Interviewer: What surface of the target does this binder cover?

Designer: The target is a winged helix DNA-binding domain-containing protein. Our 90-residue minibinder covers parts of two helices and the neighbouring loops, an alanine-rich patch bordered by mostly acidic side chains. Every structure and binding outcome here is computed, not measured.

Interviewer: The target sequence is: MTAAAETPEHPVNGLDDIVHQRVRLGILTIAHEARRVEFGYLRAQLQLTAGNLSQHLGVLETAGLVDVEKGYEGKRGRTWVTLTAAGSAALAAEIGRLKQLIARVEQR

The starting binder is: SSADLAGFSPEERASLLRLESMLRRIARKNITDPNDPQVKLLVKLGRKLKKKSPRAGRYLARLIKRFAKKASPKVSKLIKKIYRLVFFSQ

Co-folded model of the target and the binder:
């Protein structure tokens, strides 16, 4: 009998590789809490180099999850990040998947 | 739009919104190179969605066709190639 070999797909297989990365989850959650967030704030909060943060923002922008808007505040260059509708939905979906993982650990 | 997506699961909606956002960016930025990382990612995600949800895949097919119809000739050629890669790839 092989019924025991048939198991539901583990919820970890549904995790979103674009969203489920330490830095990118940080970017998305901070941008979710703030309507618009500045590059320097993100860098400070996530304790990143400018290059590392830029790379992760690029991944999110390529995936359509954030808009990155460059401009100025006075003579200083400013870079602003906002979630797209897709970014908000992707974060919500990933949170839902994480809740499923938590439930598995908490059930005996 | 979000109303069109009401009949899809949260997972399906998130995937479709992402693919739409990526198509919109391709059109806005006049991307024409099929080797562009954004194009490769879109094809990968589109294939994944089609496999997981044929109904969402059919919606995606209509979405891609709408973008191809509105795009400039060179971008439309790329979007049509994206359609083929997602739905008729080898």
């Amino acid at each position: 009998m092989t019924a025991a070999a048939e198991t539901p797909e583990h919820p970890v297989n549904g995790l979103d590789d674009i969203v489920h990365q330490r830095v990118r989850l940080g970017i998305l959650t901070i941008a979710h809490e703030a309507r618009r967030v500045e590059f320097g704030y993100l860098r400070a909060q996530l304790q990143l180099t400018a290059g590392n943060l830029s790379q992760h923002l690029g991944v999110l922008e390529t995936a359509g999850l954030v808009d990155v808007e460059k401009g100025y505040e006075g003579k200083r260059g400013r870079t602003w990040v906002t979630l797209t509708a897709a970014g908000s939905a992707a974060l919500a979906a990933e949170i839902g998947r994480l809740k499923q993982l938590i439930a598995r650990v908490e059930q005996r | 739009s979000s109303a069109d997506l009401a009949g899809f699961s949260p997972e399906e909606r998130a995937s479709l919104l992402r693919l739409e956002s990526m198509l919109r960016r391709i059109a806005r930025k006049n991307i024409t190179d099929p080797n562009d990382p954004q194009v490769k990612l879109l094809v990968k995600l589109g294939r994944k969605l089609k496999k997981k949800s044929p109904r969402a895949g059919r919606y995606l097919a209509r979405l891609i066709k709408r973008f191809a119809k509105k795009a400039s000739p060179k971008v439309s050629k790329l979007i049509k190639k994206i359609y083929r890669l997602v739905f008729f790839s080898q």

How do they meet?

Designer: The binder's first helix supplies most of the interface, from E11 to R25, and its second adds Q38 and L41. This design is our first reference, and any candidate that improves on the reference replaces it.

Interviewer: Do L17Y, R18I and L41Q together tend to improve or spoil binding?

Designer: Binder L17 rests on target A86, R18 pairs with target D16 and lies against L65, and L41 covers target T62 and A63. The substitutions are predicted to spoil binding badly. No reliable pose emerges, and the blame can't be divided among them.

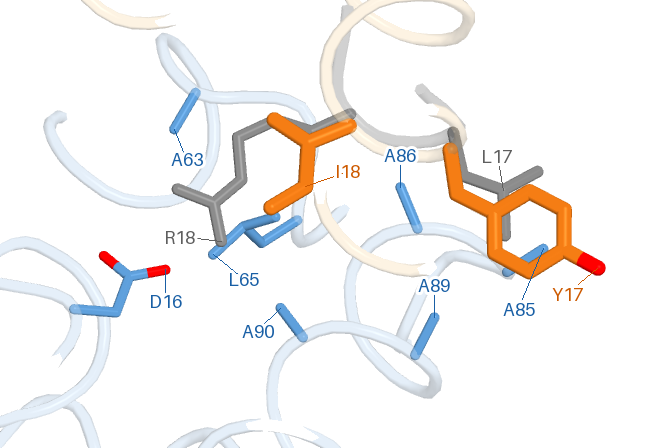
R18I and L17Y near target D16, L65 and A86, with old side chains gray, new ones orange and target residues blue. Only one of the repeated predictions is pictured each time, with dashes for its possible hydrogen bonds; only those that persist from model to model count as bonds in the text.

Interviewer: Should R18H with R25Q and L41A be considered a gain-of-binding variant?

Designer: The binder's R18 and R25 form salt bridges to target D16 and E61, while its L41 touches target T62 and A63. No, a large loss is predicted, with no convincing complex. Removing charge and hydrophobic bulk together may cost too much.

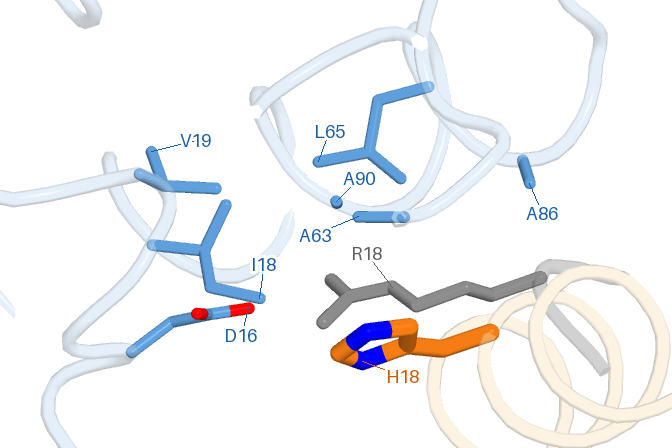
R18H beside target D16, I18 and L65.

Interviewer: True or false: K51R strengthens binding.

Designer: K51, on the binder's second helix, has no stable contact with the target. False; predicted binding is essentially unchanged. Arginine keeps the charge and finds no partner either, so the reference stays.

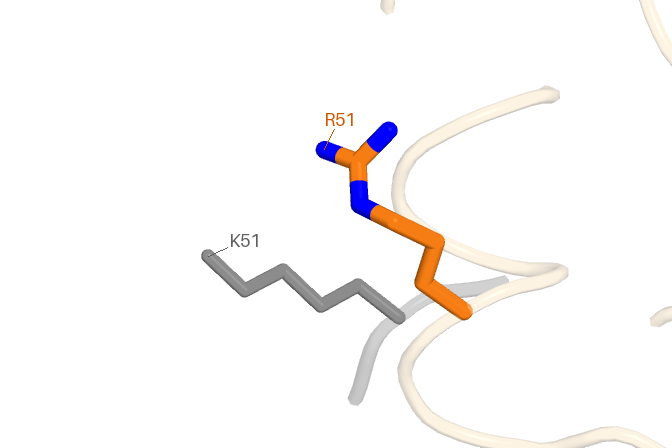
K51R, with no target residue close enough to draw.

Interviewer: Is combining M22Y, P37S and L41M harmful or helpful?

Designer: Binder M22 sits on target A63, P37 grazes target T62, and L41 contacts both. Very harmful, the prediction suggests. The binder has no dependable placement; tyrosine might crowd this close-fitting spot, but its effect isn't isolated.

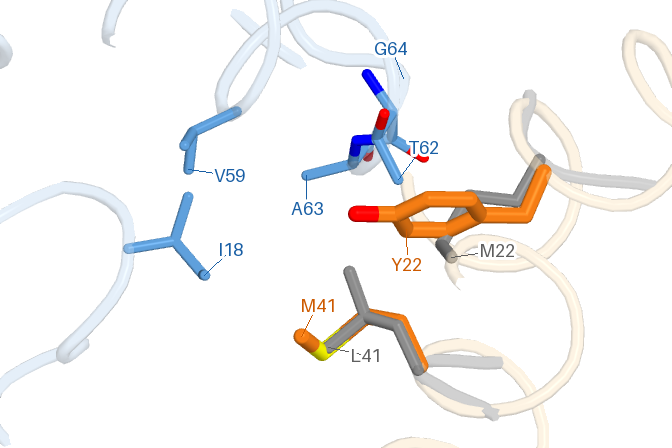
M22Y and L41M, overlaid on the reference pose, near target I18, T62 and A63.

Interviewer: Does R25N tend to improve binding or spoil it?

Designer: Binder R25 lies against target E61 and forms a salt bridge with it. The substitution improves predicted binding and enters the reference. Asparagine hydrogen-bonds to the backbone of E61, while binder K29 takes over the salt bridge. The shorter side chain probably leaves room for both interactions.

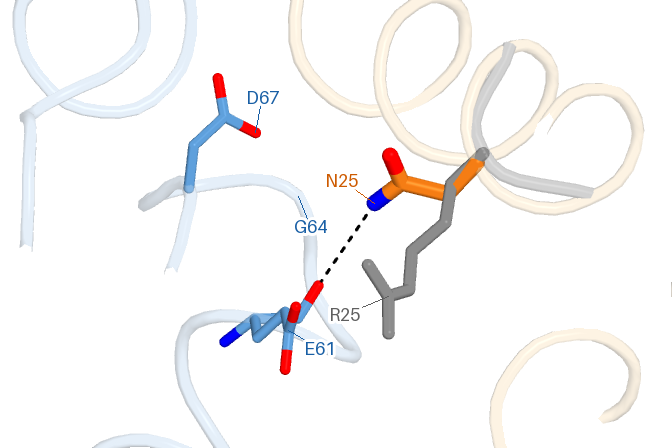
R25N with target E61, G64 and D67.

Interviewer: Does a candidate with R28N, K29H and Q38Y gain binding?

Designer: In the reference, binder R28 and K29 pair with target D67 and E61, and binder Q38 leans on target T62. No, it is expected to lose heavily. Its pose is uncertain, plausibly because it offers the acidic border less positive charge, though tyrosine could contribute.

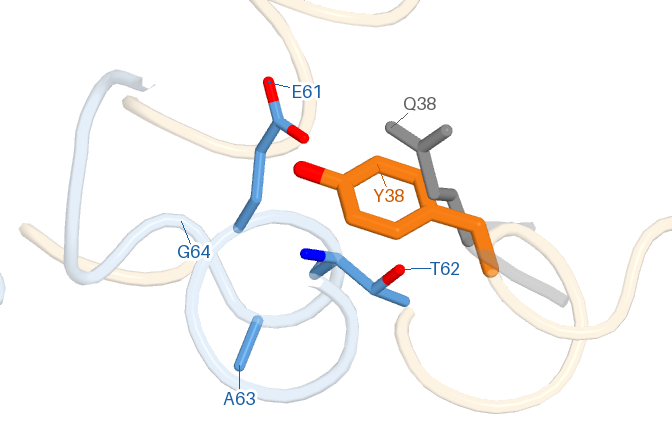
Q38Y, overlaid on the reference pose, beside target E61, T62 and A63.

Interviewer: True or false: R18K, M22N and P37Y together strengthen binding.

Designer: Binder R18 engages target D16 and L65, M22 meets target A63, and P37 brushes target T62. False; modelled binding gets much weaker. There is no trustworthy pose to interpret, but keeping a positive charge at position 18 doesn't rescue this combination.

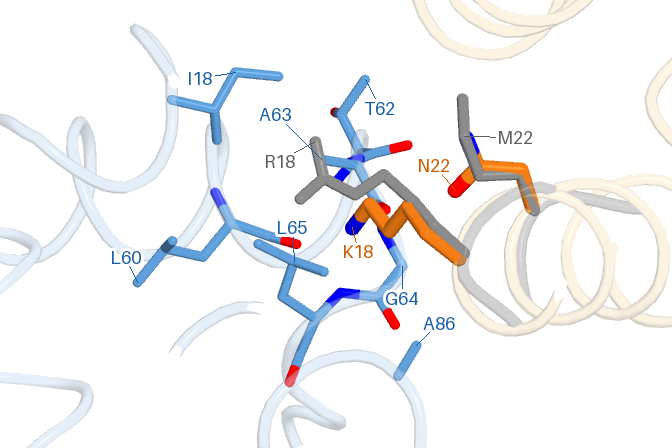
R18K and M22N, overlaid on the reference pose, near target A63 and L65.

Interviewer: Are E11D, N30G and Q38E harmful or helpful?

Designer: Binder E11 pairs with target R97, N30 occupies a loop without lasting target contact, and Q38 touches target T62. Harmful, by prediction. D11 and E38 keep those contacts, but binder R28 loses its bridge to target D67. Glycine might loosen the nearby helix end, or the added negative charge might suit this surface poorly.

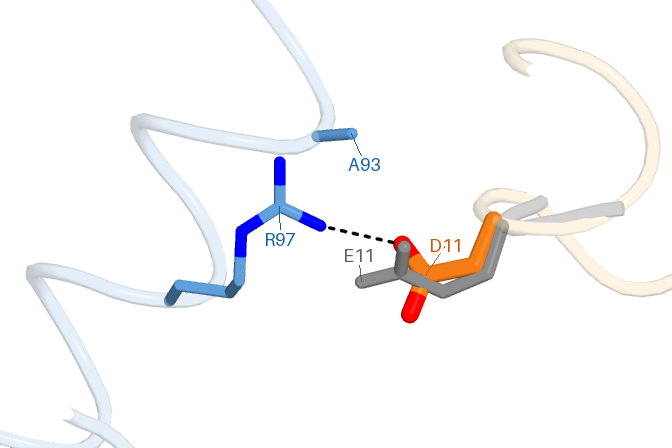
E11D with target A93 and R97.

Interviewer: Does R18F alone improve or spoil binding?

Designer: Binder R18 reaches target D16 while lying along L65. Phenylalanine spoils predicted binding severely, leaving no credible pose. The salt bridge becomes impossible, and a rigid ring may fit poorly where a flexible chain lay.

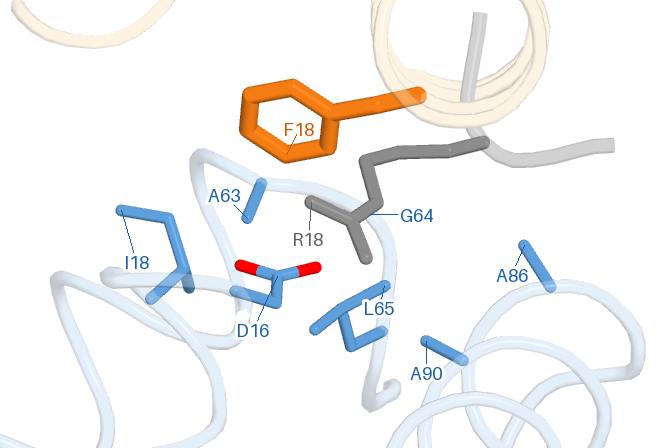
R18F among target D16, A63 and L65.

Interviewer: Should M22I count as a gain-of-binding substitution?

Designer: M22, on the binder's first helix, rests against target A63. Yes, it gains predicted binding and is carried forward. Isoleucine touches the same alanine, so that contact alone doesn't explain the gain; perhaps a compact, less flexible side chain fits more snugly.

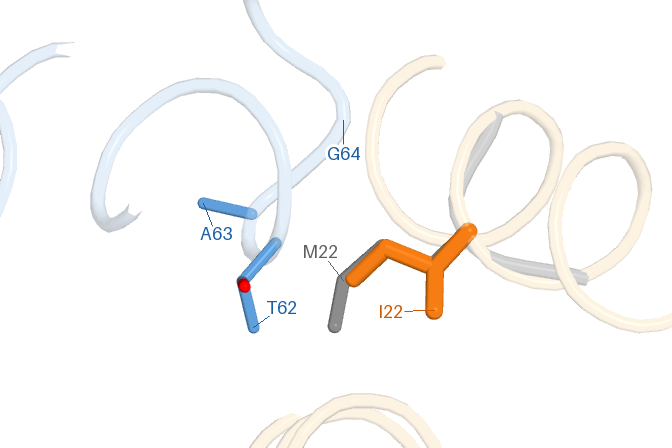
M22I beside target T62, A63 and G64.

Interviewer: True or false: L45R strengthens binding.

Designer: L45, on the binder's second helix, makes no consistent target contact. False; computed binding gets far weaker. Arginine finds no partner either. Binder L17 gains contact with target A85 and N25 regains its bond to the target's E61 backbone, but binder L41 comes away from target I18 and T62. That suggests a shift at the second helix's expense.

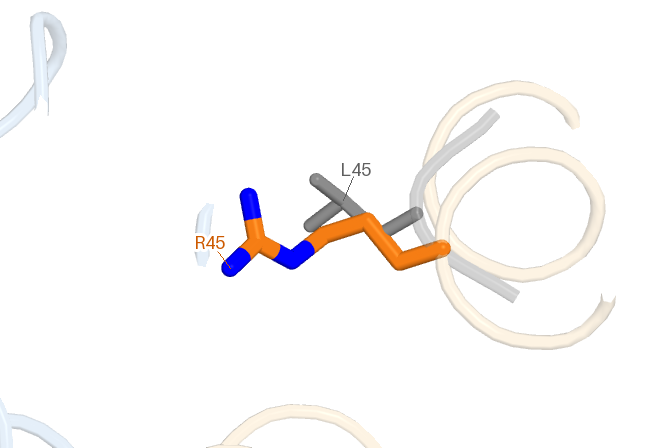
L45R, with no target residue near enough to show.

Interviewer: Is the set E11F, A14S and S21P harmful or helpful?

Designer: Binder E11 bridges to target R97, A14 sits on target A89, and S21 nestles against target G64, hydrogen-bonding to its backbone. Very harmful in the prediction, with no settled pose. Proline lacks that hydroxyl and tends to break helices, making it a suspect, though not the only one.

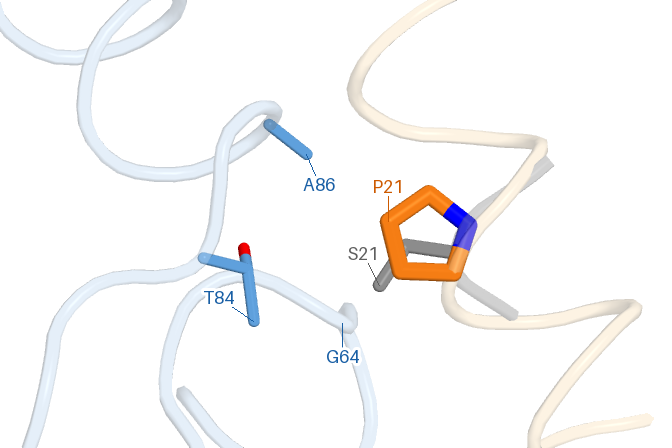
S21P, overlaid on the reference pose, near target G64, T84 and A86.

Interviewer: Would A14N, K29R and L41I tend to improve or spoil binding?

Designer: Binder A14 meets target A89, K29 pairs with target E61, and L41 spans target I18, T62 and A63. They are expected to spoil it greatly. No clear complex forms. Asparagine may be too large at position 14, although the conservative substitutions could also matter.

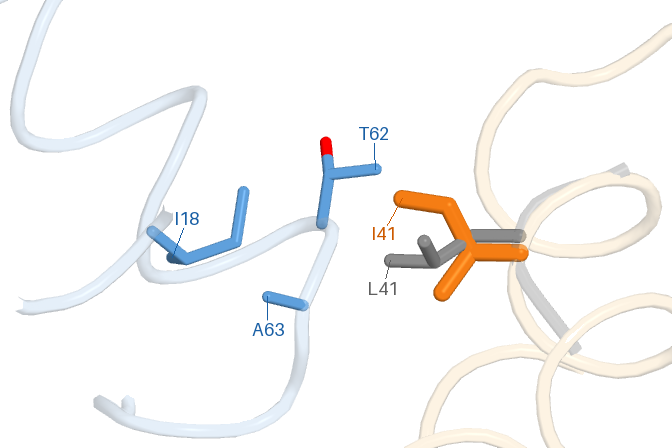
L41I with target I18, T62 and A63.

Interviewer: Is K29N a gain-of-binding variant?

Designer: Binder K29 holds the salt bridge to target E61. No, it loses predicted binding. Asparagine makes no stable contact, presumably because it has neither the reach nor the charge.

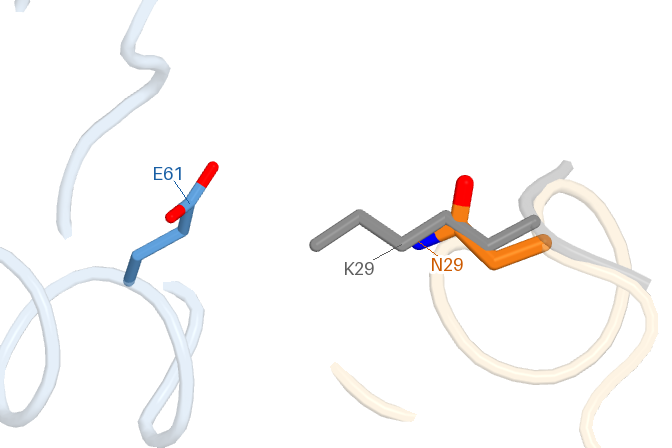
K29N and target E61.

Interviewer: True or false: R18M strengthens binding.

Designer: Binder R18 still contacts target D16 and L65. False; modelled binding is about the same, and the reference stands. Methionine gives up the salt bridge but stays against L65. Set beside the phenylalanine result, this suggests that a long, flexible chain matters more here than charge.

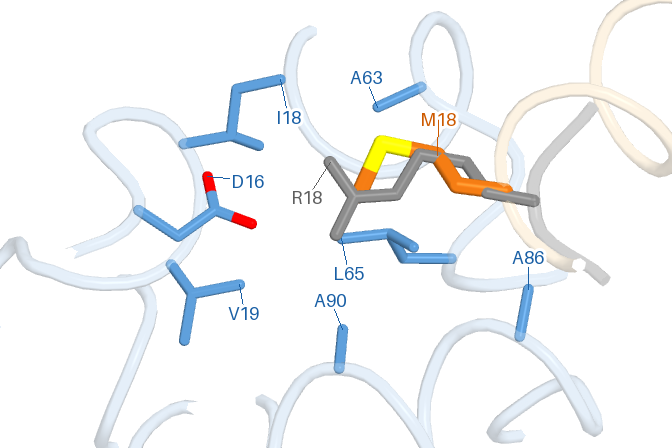
R18M near target D16, A63 and L65.

Interviewer: Is R18M together with A27E and L45R harmful or helpful?

Designer: Of these binder residues, only R18 steadily touches the target, at D16 and L65. Helpful, according to the prediction, and all three join the reference. M18 lies against target A63 and L65, R45 forms salt bridges with target D16 and D17, and E27 has no regular partner. Removing R18 may free that acidic loop for R45, which would explain why L45R alone fares differently. A contribution from A27E remains possible.

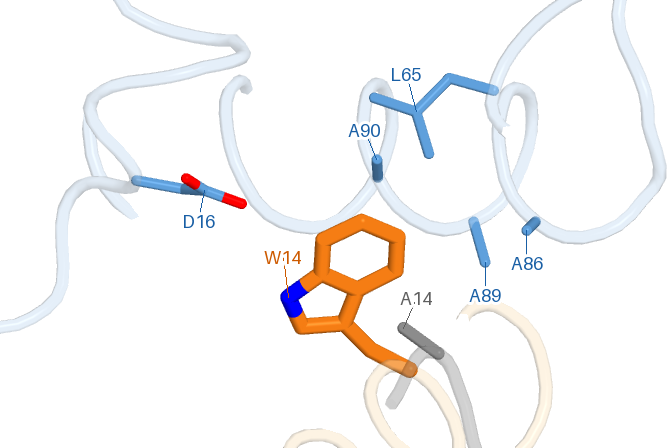
Interviewer: And for comparison with the reference just before that combination, does A14W improve or spoil binding?Designer: That candidate comes just before the combination. Binder A14 fits against target A89, and tryptophan is predicted to spoil binding badly. No reliable pose remains, probably because so large a ring cannot fit between closely packed helices. Alanine stays.



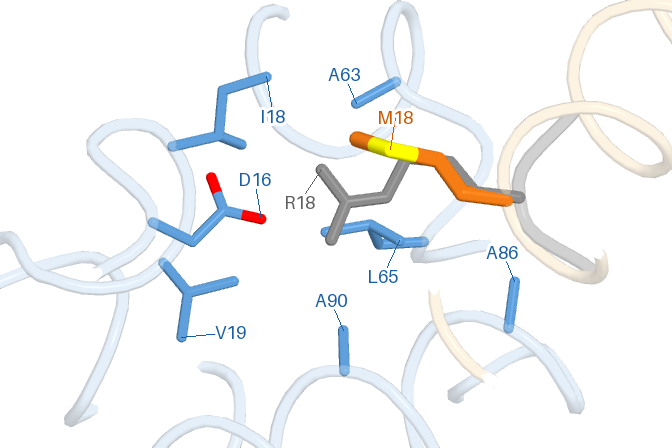
R18M, in the candidate with A27E and L45R, near target D16, A63 and L65.

Interviewer: Does adding E11D, Q38N and K51R to the latest reference give a gain of binding?

Designer: Binder E11 pairs with target R97, Q38 rests on target T62, and K51 has no lasting contact. Yes, a gain is predicted, and this becomes the reference. D11 keeps the bridge, N38 only skims T62, and R51 stays unengaged. Binder N25 recovers its hydrogen bond to the target's E61 backbone, while M18 leaves target A63. These small shifts don't clearly explain the gain.

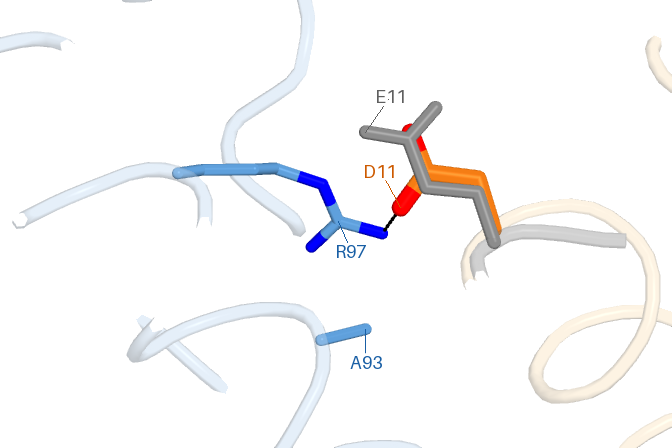
E11D beside target A93 and R97.

Interviewer: True or false: M18R, I22M and S72K strengthen binding.

Designer: Binder M18 touches target L65, I22 touches target A63, and S72 sits in a loop without steady contact. False; predicted binding gets far weaker. R18 and M22 keep those contacts, R18 also bridges to target D16, and K72 finds no partner, but binder L41 loses target I18. Competition between the binder's R18 and R45 is plausible, as is a cost from giving up isoleucine.

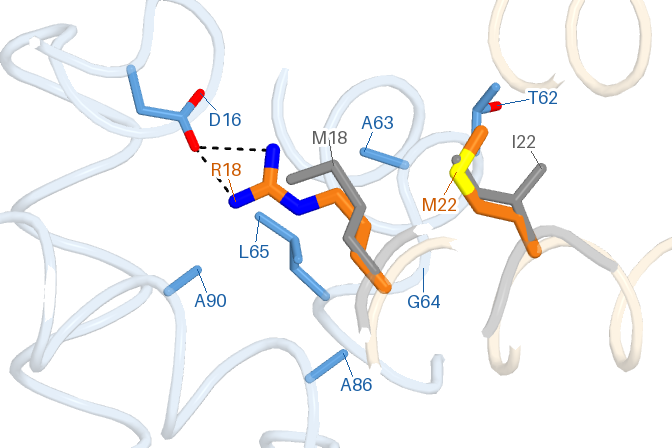
M18R and I22M near target D16, A63 and L65.

Interviewer: Which design comes out best overall?

Designer: The one carrying E11D, R18M, M22I, R25N, A27E, Q38N, L45R and K51R. It is predicted to bind far better than the start, with a confidently modelled interface. Its sequence is: SSADLAGFSPDERASLLMLESILRNIERKNITDPNDPNVKLLVKRGRKLKRKSPRAGRYLARLIKRFAKKASPKVSKLIKKIYRLVFFSQ

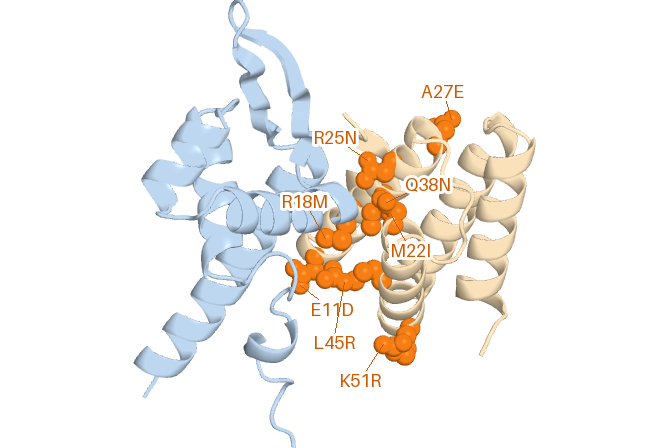
The final complex, with the target pale blue, the binder pale orange and side chains that differ from the start as orange spheres.

Interviewer: What does this target want from a binder?

Designer: The predictions favor a close-fitting, largely hydrophobic centre. That means a small A14 against target A89, L17 on target A86, a flexible M18 on target L65, a compact I22 on target A63, and L41 across target I18, T62 and A63. The binder's short polar S21 and N25 bond to the target backbone at G64 and E61.

Around that centre they favor complementary charges, with binder R28, K29 and R45 facing target D67, E61 and D16, and an acidic residue at binder position 11 facing target R97. They disfavor large rings at binder positions 14 and 18, losing the lysine at 29, and, apparently, having arginine at both 18 and 45.